# Tuning a nanobody against a lipocalin-like protein

The target is a lipocalin-like domain-containing protein from Chitinophagaceae.

Target sequence: MKKLLMLGVFCSILSVGYTQCEKLSVSKTSSGRFIQNNVKQADIPFEATITISKEKITLSGNIAGQSINIDNEIKSVVLCEWKEYLKNGQSVYKVTTDKGNGVFENSIIKIIAKDGKTTISFAAEADEKNGLELDIFESWIEKQ

Starting nanobody, numbered sequentially rather than by an antibody scheme: EVQLVESGGGLVQAGGSLRLSCVASGIIDDNNLLAWYRQPPGNERDWVATIKNGKKSYADSVKGRFTVSRDNAKNTLYLQMNSLEPEDTATYYCWDLNNLIWGQGTLVTVSS

Predicted starting complex, target first:
Amino acid sequence: MKKLLMLGVFCSILSVGYTQCEKLSVSKTSSGRFIQNNVKQADIPFEATITISKEKITLSGNIAGQSINIDNEIKSVVLCEWKEYLKNGQSVYKVTTDKGNGVFENSIIKIIAKDGKTTISFAAEADEKNGLELDIFESWIEKQ
Amino acid sequence: EVQLVESGGGLVQAGGSLRLSCVASGIIDDNNLLAWYRQPPGNERDWVATIKNGKKSYADSVKGRFTVSRDNAKNTLYLQMNSLEPEDTATYYCWDLNNLIWGQGTLVTVSS
């Protein structure tokens, strides 16, 4: 008769389980601009929806008469520092962007809200000086 | 790392035509949102035309005069511009949303 006696592992829990950056939210954008070599280019109309969930961040909408849906699977939440979620603070995500046709790219998504302005930016991890920055004008955050 | 290079800009008289090309350094998925934008001197960039999965869309100011197309064998996006007007004077840029890149632009000047 073999008994495996498992001594109780005392898990000292200082766990405040919350990840605001994984809560379901839906944000609307109005305009944006490219970033080229760390220089913001001219503003362009960009009316899209950003959906953030535990698993992914989706950029979707009807941009210039075309339906888009770009999925970014969250690999890690690098930074989640919010005084008021999506209104004052910032977050940084490492993601895998679905480029289509089985092609995936590691990307960085940043959300920064300061002085009444909230932006979300997208860049390839291998080339962070180039990217897209969008202006968020309205957000809904699911309770709980 | 996809790169985009525009060409075909130049000086043309009103009523004339030009064809712009945007050559990609690699294969671009048909599902990518590819677009032409333009920046008139001293003004903001404006959307011109978009193609995604063969579906084409145009700004009202260019409908009926401009045609966007692509040639997948050549990894090239085109903008055929007919019945050009002085208001079409701008630097024209091609854009790939999914790859988050655009080219350096090609200048089109339409003289009266």

All structures and binding effects described here are computed predictions, not measurements.

## The CDR loops and the target's strands

Does the nanobody's Ile51Asn and Leu97His variant represent an improvement in binding? No, the prediction is a large regression. In the starting design, Leu97 of CDR3 rests against the target's Phe46, Ile68 and Ile70, while Ile51 of CDR2 only grazes target Gln66.

The variant has no reliable placement on the target, so its contacts are unknown. Polar histidine may suit that oily patch poorly, though either swap could be responsible. Losing swaps are discarded, and the starting design remains the running best.

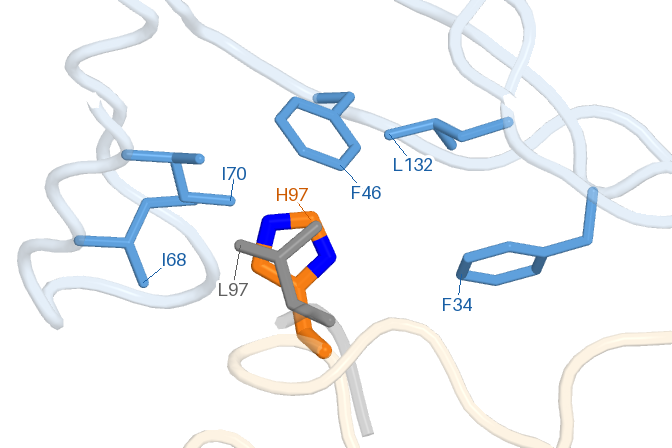
Leu97His is shown with the old side chain in gray, the new one in orange, and target Phe34, Phe46, Ile68, Ile70 and Leu132 in blue. The close-ups each come from a single predicted structure, whose polar contacts are dashed; the text counts only contacts that most of the models share.

Does the Lys52Ser variant bind more tightly than the running best? No, predicted binding is weaker. Lys52 in CDR2 lies along the target's Gln66, Ser67 and Ile68. The variant's pose is uncertain, but serine has neither lysine's reach nor its positive charge, and either could matter.

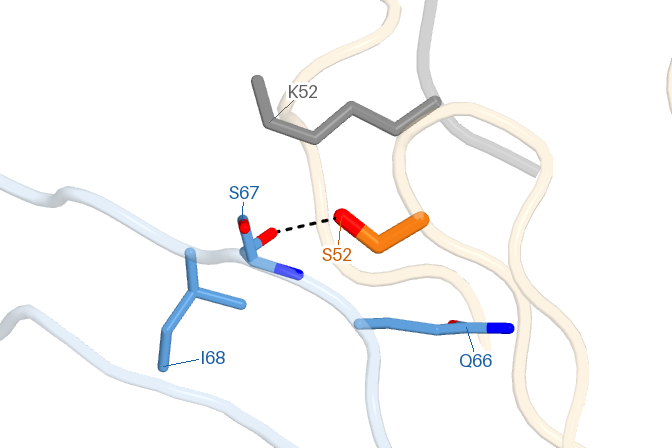
Lys52Ser appears beside target Gln66, Ser67 and Ile68.

Is the interaction likely to be reinforced by Leu33Ile, Thr50Leu and Ser57Val? No, it is likely undermined. Leu33 in CDR1 touches target Ile63, Gln66 and Ile68. In CDR2, Thr50 also meets that glutamine, and Ser57 hydrogen-bonds to it and to the backbone of target Gly65. No clear pose emerges after the swaps. Removing hydroxyl groups beside a polar residue may hurt, but the three effects cannot be separated.

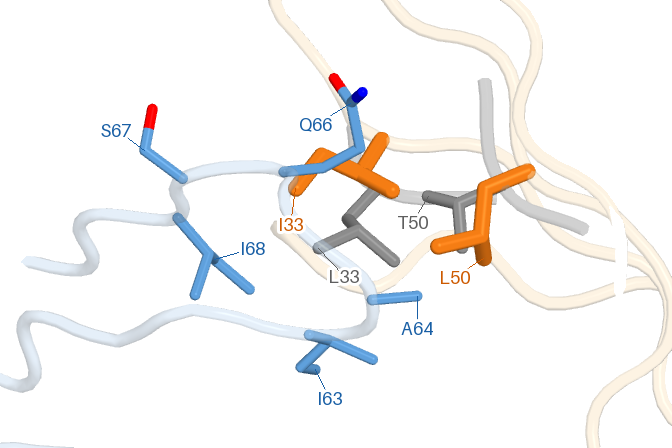
Leu33Ile and Thr50Leu are drawn with target Ile63, Ala64, Gln66, Ser67 and Ile68.

Would you call Ser57Asn with Leu97Tyr beneficial, detrimental or neutral? Strongly detrimental, by prediction. Asparagine could in principle hydrogen-bond to target Gly65 and Gln66 as serine does, whereas tyrosine brings a hydroxyl toward the target's nonpolar Phe46, Ile68 and Ile70. Burying that group without a partner would be costly, although there is no dependable structure to confirm this.

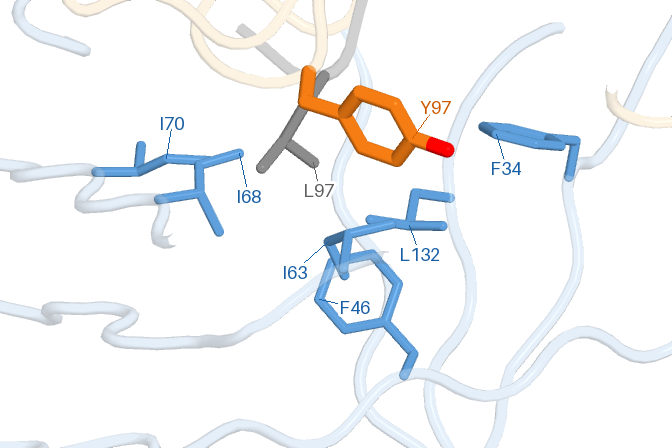
Leu97Tyr is shown among target Phe34, Phe46, Ile63, Ile68, Ile70 and Leu132.

If we make Leu97Gly, do we lose affinity? Yes, predicted affinity falls sharply, and the binder's position becomes unclear. This round isolates binder position 97. Glycine has no side chain to lay against target Phe46, Ile68 and Ile70, which suggests that filling this patch helps anchor the interface. Its flexibility may also loosen CDR3.

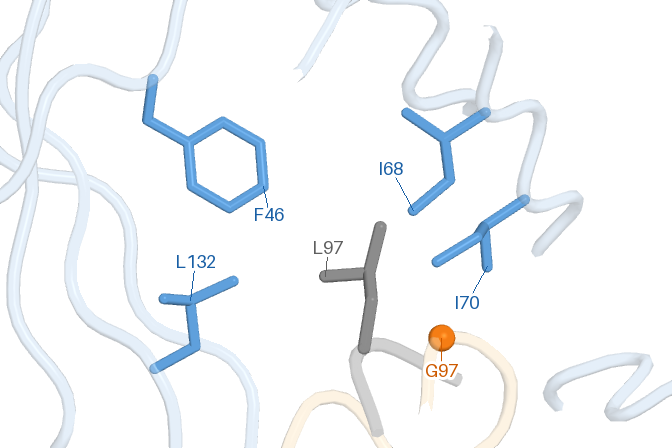
Leu97Gly appears with target Phe46, Ile68, Ile70 and Leu132.

Do Lys52Asn and Trp95Met improve binding? No, they bring a large computed regression, with no trustworthy pose. The first shortens and neutralizes the side chain that follows the target's strand from Gln66 to Ile68. The second removes the CDR3 ring that leans on target Phe34, a broad surface that flexible methionine may struggle to replace.

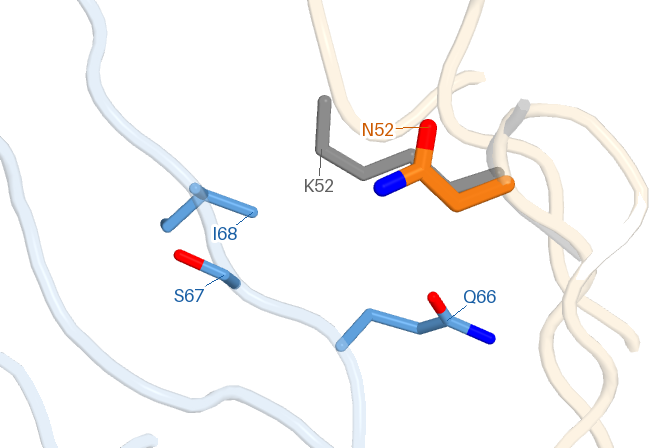
Lys52Asn, with the variant laid onto the earlier design's pose, is shown by target Gln66, Ser67 and Ile68.

Does a binder with Leu97Glu and Ile101Phe hold on more tightly than the running best? No, modelled binding is far weaker. Ile101 in CDR3 has no lasting target contact beforehand, and the variant cannot be placed with confidence. The likelier culprit is glutamate, since moving a charge out of water and against target Phe46, Ile68 and Ile70 is expensive.

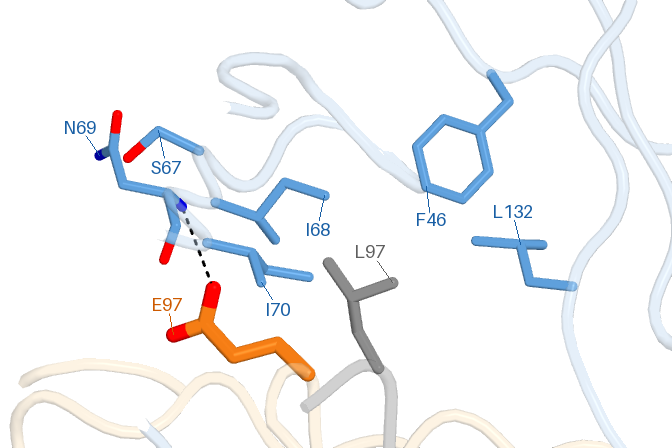
Leu97Glu is drawn with target Phe46, Ser67, Ile68, Asn69, Ile70 and Leu132.

Are Leu33Ile, Ser57Arg and Asn99Lys likely to reinforce the interaction? No, they are expected to undermine it. The binder's Asn99, in CDR3, touches the target's Lys99, so a lysine here might be repelled. Arginine may also crowd the spot where Ser57 bonds to target Gly65, and isoleucine reshapes the side chain facing target Ile63. With the pose unresolved, these remain possibilities.

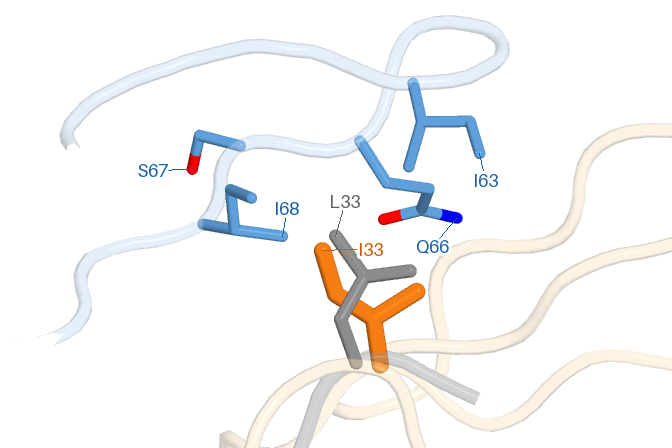
Leu33Ile appears beside target Ile63, Gln66, Ser67 and Ile68.

## CDR1 and the stretch from target Ile63 to Ile68

Is Leu33Asn beneficial, detrimental or neutral? It is predicted to be highly detrimental. Asparagine is close to leucine in size but polar. Although the variant's contacts cannot be read, the comparison suggests that target Ile63 and Ile68 favor a nonpolar neighbor.

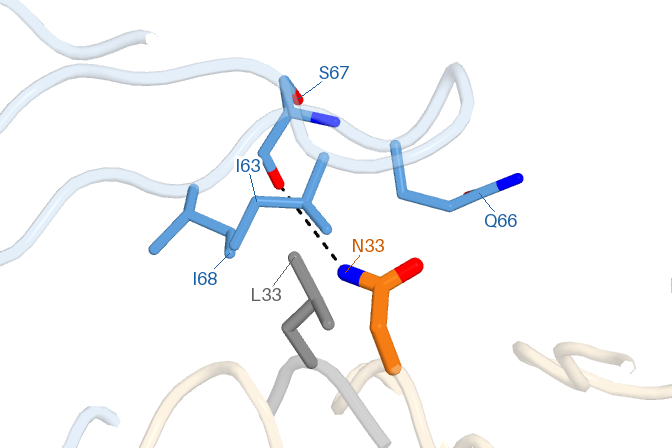
Leu33Asn is shown with target Ile63, Gln66, Ser67 and Ile68.

If we make Leu33Trp instead, do we lose affinity? Yes, computed affinity drops steeply, again without a settled pose. Hydrophobicity alone is apparently not enough: tryptophan's double ring may be too bulky for the space leucine occupies beside target Ile63, Gln66 and Ile68.

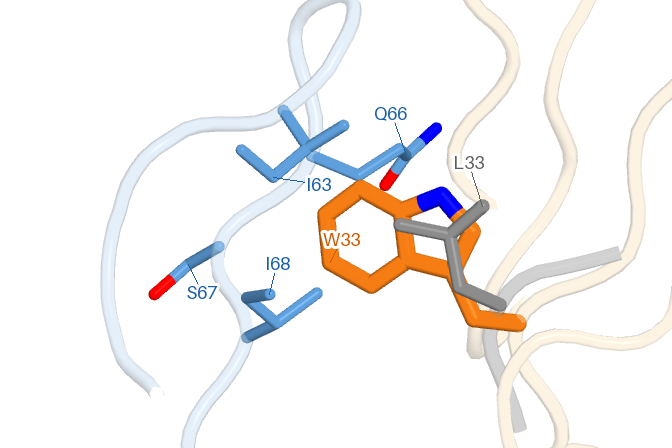
Leu33Trp, with the variant superimposed on the earlier design's pose, appears by target Ile63, Gln66, Ser67 and Ile68.

## CDR3 and the patch around target Phe46

Does combining Leu33Ala, Ile51Val and Leu97Val improve binding? No, a large regression is predicted. All three side chains stay nonpolar but shrink. The two original leucines both reach target Ile68, and their replacements may leave gaps around it, though the modelled complex is too uncertain to show this.

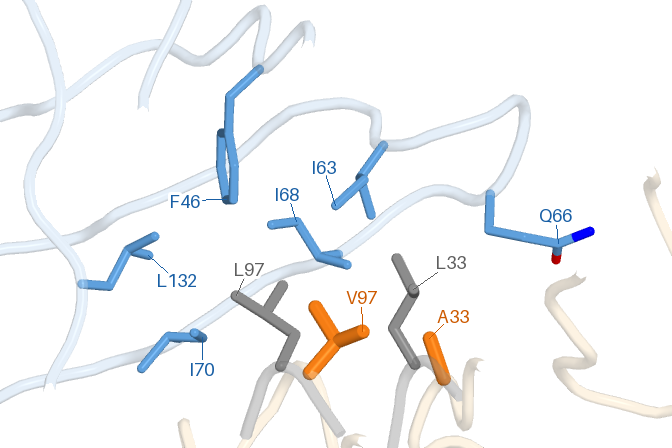
Leu97Val and Leu33Ala are drawn with target Phe46, Ile63, Gln66, Ile68, Ile70 and Leu132.

Does the Leu97Gly and Asn98His variant bind more tightly than the running best? No, binding is expected to be much weaker. Asn98 in CDR3 touches target Ile70 and makes a backbone hydrogen bond with target Lys99, while histidine's contacts are undetermined. Glycine alone already causes a large predicted loss, so this round shows only that histidine does not rescue it.

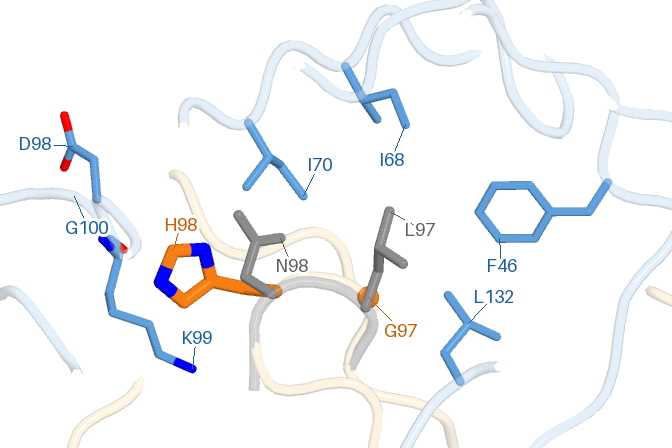
Asn98His and Leu97Gly, laid onto the earlier design's pose, are shown with target Phe46, Ile68, Ile70, Asp98, Lys99, Gly100 and Leu132.

Is the interaction likely to be reinforced by Lys52Gln and Leu97Phe? No, it is likely undermined, and no firm pose results. Glutamine removes the charge beside the target's Gln66, Ser67 and Ile68, while phenylalanine offers a larger nonpolar surface to the patch around target Phe46. The loss is milder than in earlier rounds that change binder position 97, but it cannot be assigned to either swap. The starting design is still the running best.

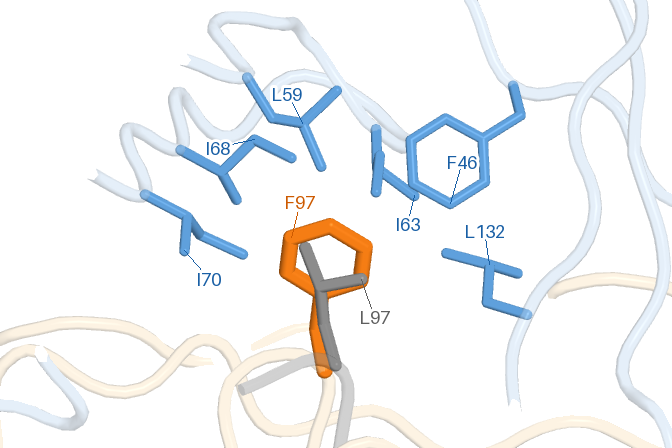
Leu97Phe appears among target Phe46, Leu59, Ile63, Ile68, Ile70 and Leu132.

Taken together, are Ser57Asn, Leu97Phe and Leu100Ala beneficial, detrimental or neutral? Beneficial, by a large predicted margin, and all three enter the running best. Phe97 keeps leucine's contacts with target Phe46, Ile68 and Ile70 and also reaches Phe34 and Leu132. Nearby in CDR3, Ala100 meets target Phe34 and Gly131 in place of leucine's partners, Phe122 and Leu132. Asn57 retains the hydrogen bond to the backbone of target Gly65 but not the one to Gln66.

The whole binder shifts. Its Thr50 gains a hydrogen bond to target Gln66, and its Trp95 and Trp102 settle against target Ile44. Meanwhile, binder Leu33 leaves target Ile68, and binder Lys52 leaves target Ser67 and Ile68.

A plausible reading is that phenylalanine fills the patch more completely, without tyrosine's hydroxyl. Yet the same swap loses alongside Lys52Gln, so context matters and the credit belongs to the combination.

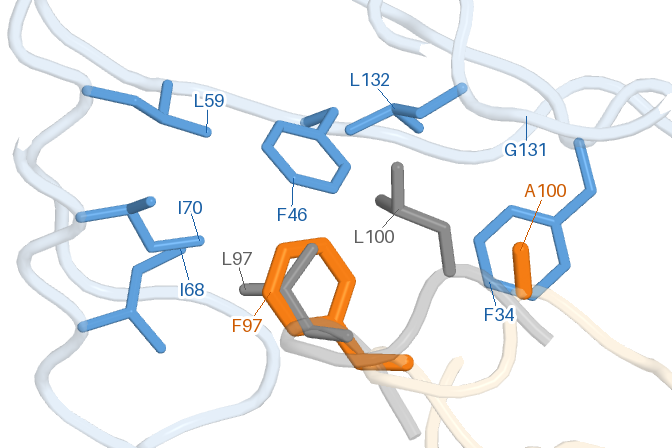
Leu97Phe and Leu100Ala are shown with target Phe34, Phe46, Leu59, Ile68, Ile70, Gly131 and Leu132.

## The rim of the interface

If we make Lys52Arg, do we lose affinity? No, we are predicted to gain it, and arginine joins the running best. Lysine rests on target Gln66, whereas arginine only brushes Gln66, Ser67 and Ile68. Elsewhere, binder Trp47 gains a hydrogen bond to the backbone of target Ala64, binder Trp95 reaches that alanine, and binder Asn57 bonds to target Gln66. The binder's Thr50 and Lys55 lose their hydrogen bonds to that glutamine.

Arginine's own contacts do not explain the gain. Still, every variant with a neutral residue here fares worse, which fits a preference for a long, positive side chain.

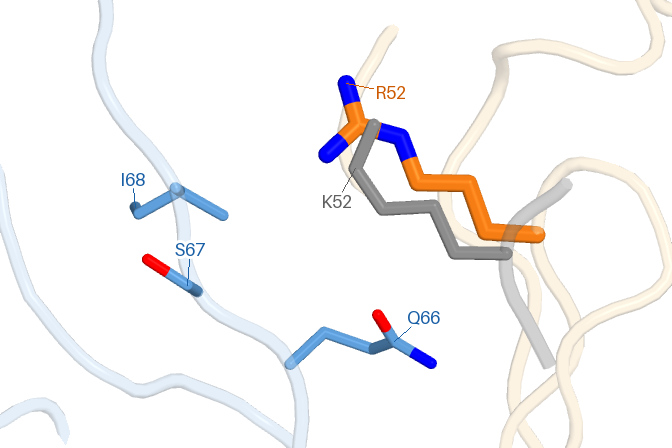
Lys52Arg is drawn beside target Gln66, Ser67 and Ile68.

Do the CDR3 swaps Asn98Arg, Ala100Pro and Ile101Val represent an improvement? No, they give a large computed regression and no convincing pose. In the running best, Asn98 skims target Lys99, Ala100 sits against target Phe34 and Gly131, and Ile101 touches target Gln36. Arginine might repel the lysine, or proline might distort the loop carrying Phe97, but neither is tested alone.

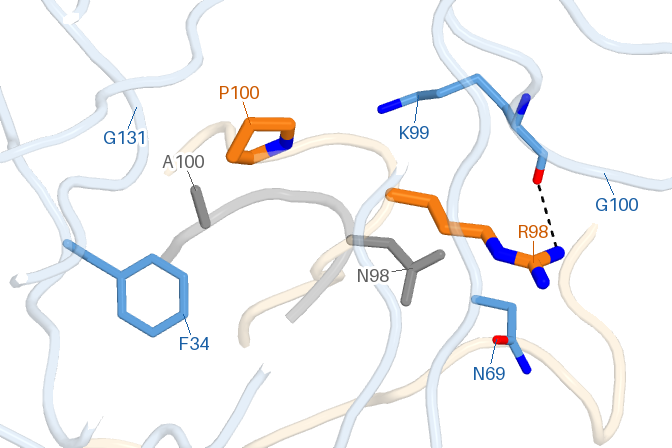
Ala100Pro and Asn98Arg appear with target Phe34, Asn69, Lys99, Gly100 and Gly131.

Does the Asn99Asp and Ala100Leu variant bind more tightly than the running best? Yes, it is predicted to, and both swaps are kept. The restored leucine touches target Phe34 and Gly131 as alanine does, and binder Lys55 regains its backbone hydrogen bond to target Gln66. Neither residue at binder position 99 holds a steady contact. Leucine may cover more nonpolar surface, or aspartate may attract the target's Lys99 from a distance; this round cannot tell them apart.

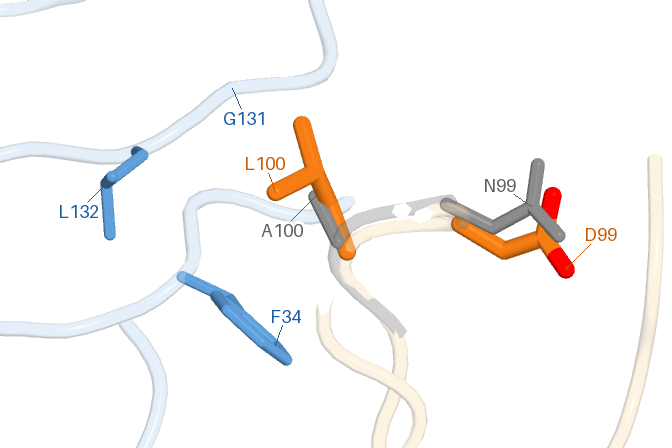
Ala100Leu and Asn99Asp are shown with target Phe34, Gly131 and Leu132.

Is the interaction likely to be reinforced by Asn32Asp? No, it is likely undermined severely, and the swap is dropped. This CDR1 position makes no persistent target contact before or after, so contacts do not explain the result. The added charge might disturb the loop's shape.

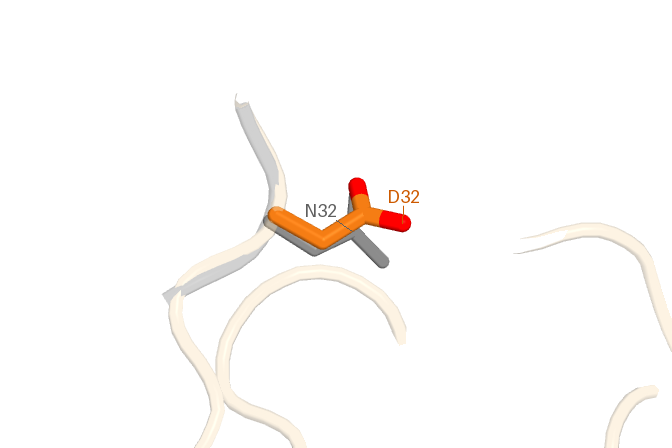
Asn32Asp is shown with no target residue close enough to be drawn.

## What this target wants from a binder

The best design carries Lys52Arg, Ser57Asn, Leu97Phe and Asn99Asp. It is predicted to bind far better than the start, and its interface is modelled with confidence.

Final sequence: EVQLVESGGGLVQAGGSLRLSCVASGIIDDNNLLAWYRQPPGNERDWVATIRNGKKNYADSVKGRFTVSRDNAKNTLYLQMNSLEPEDTATYYCWDFNDLIWGQGTLVTVSS

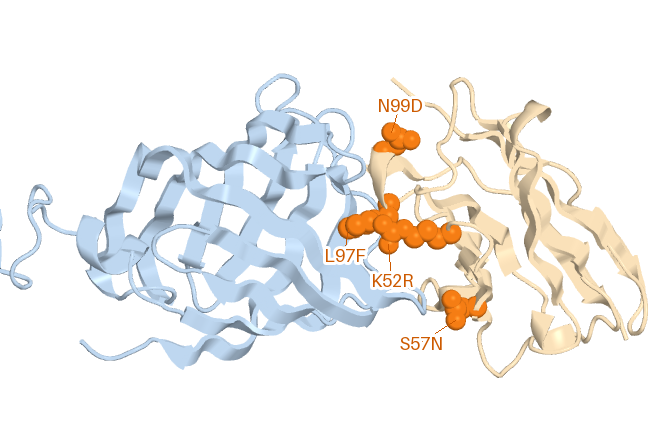
The whole final complex has the target in pale blue, the binder in pale orange, and side chains that differ from the start as orange spheres.

The predictions favor a hydrophobic center built on CDR3. Phenylalanine at binder position 97 spans target Phe34, Phe46, Ile68, Ile70 and Leu132. Beside it, binder Trp95 covers target Phe34, Ile44 and Ala64, and binder Leu100 meets target Phe34 and Gly131. The framework's Tyr37 and Trp102 extend this surface over target Ile44.

They also favor hydrogen bonds from the binder's Trp47, Thr50, Lys55 and Asn57 to the target's stretch from Ala64 to Gln66. On the binder, position 57 appears to suit a compact polar side chain, position 52 a long positive one, preferably arginine, and position 33 a leucine.

The predictions disfavor small, polar or charged residues at binder position 97, although only glycine is tested alone. They also argue against polar or very bulky residues at 33, neutral ones at 52, and aspartate at 32, a position that matters even without a steady contact with the target.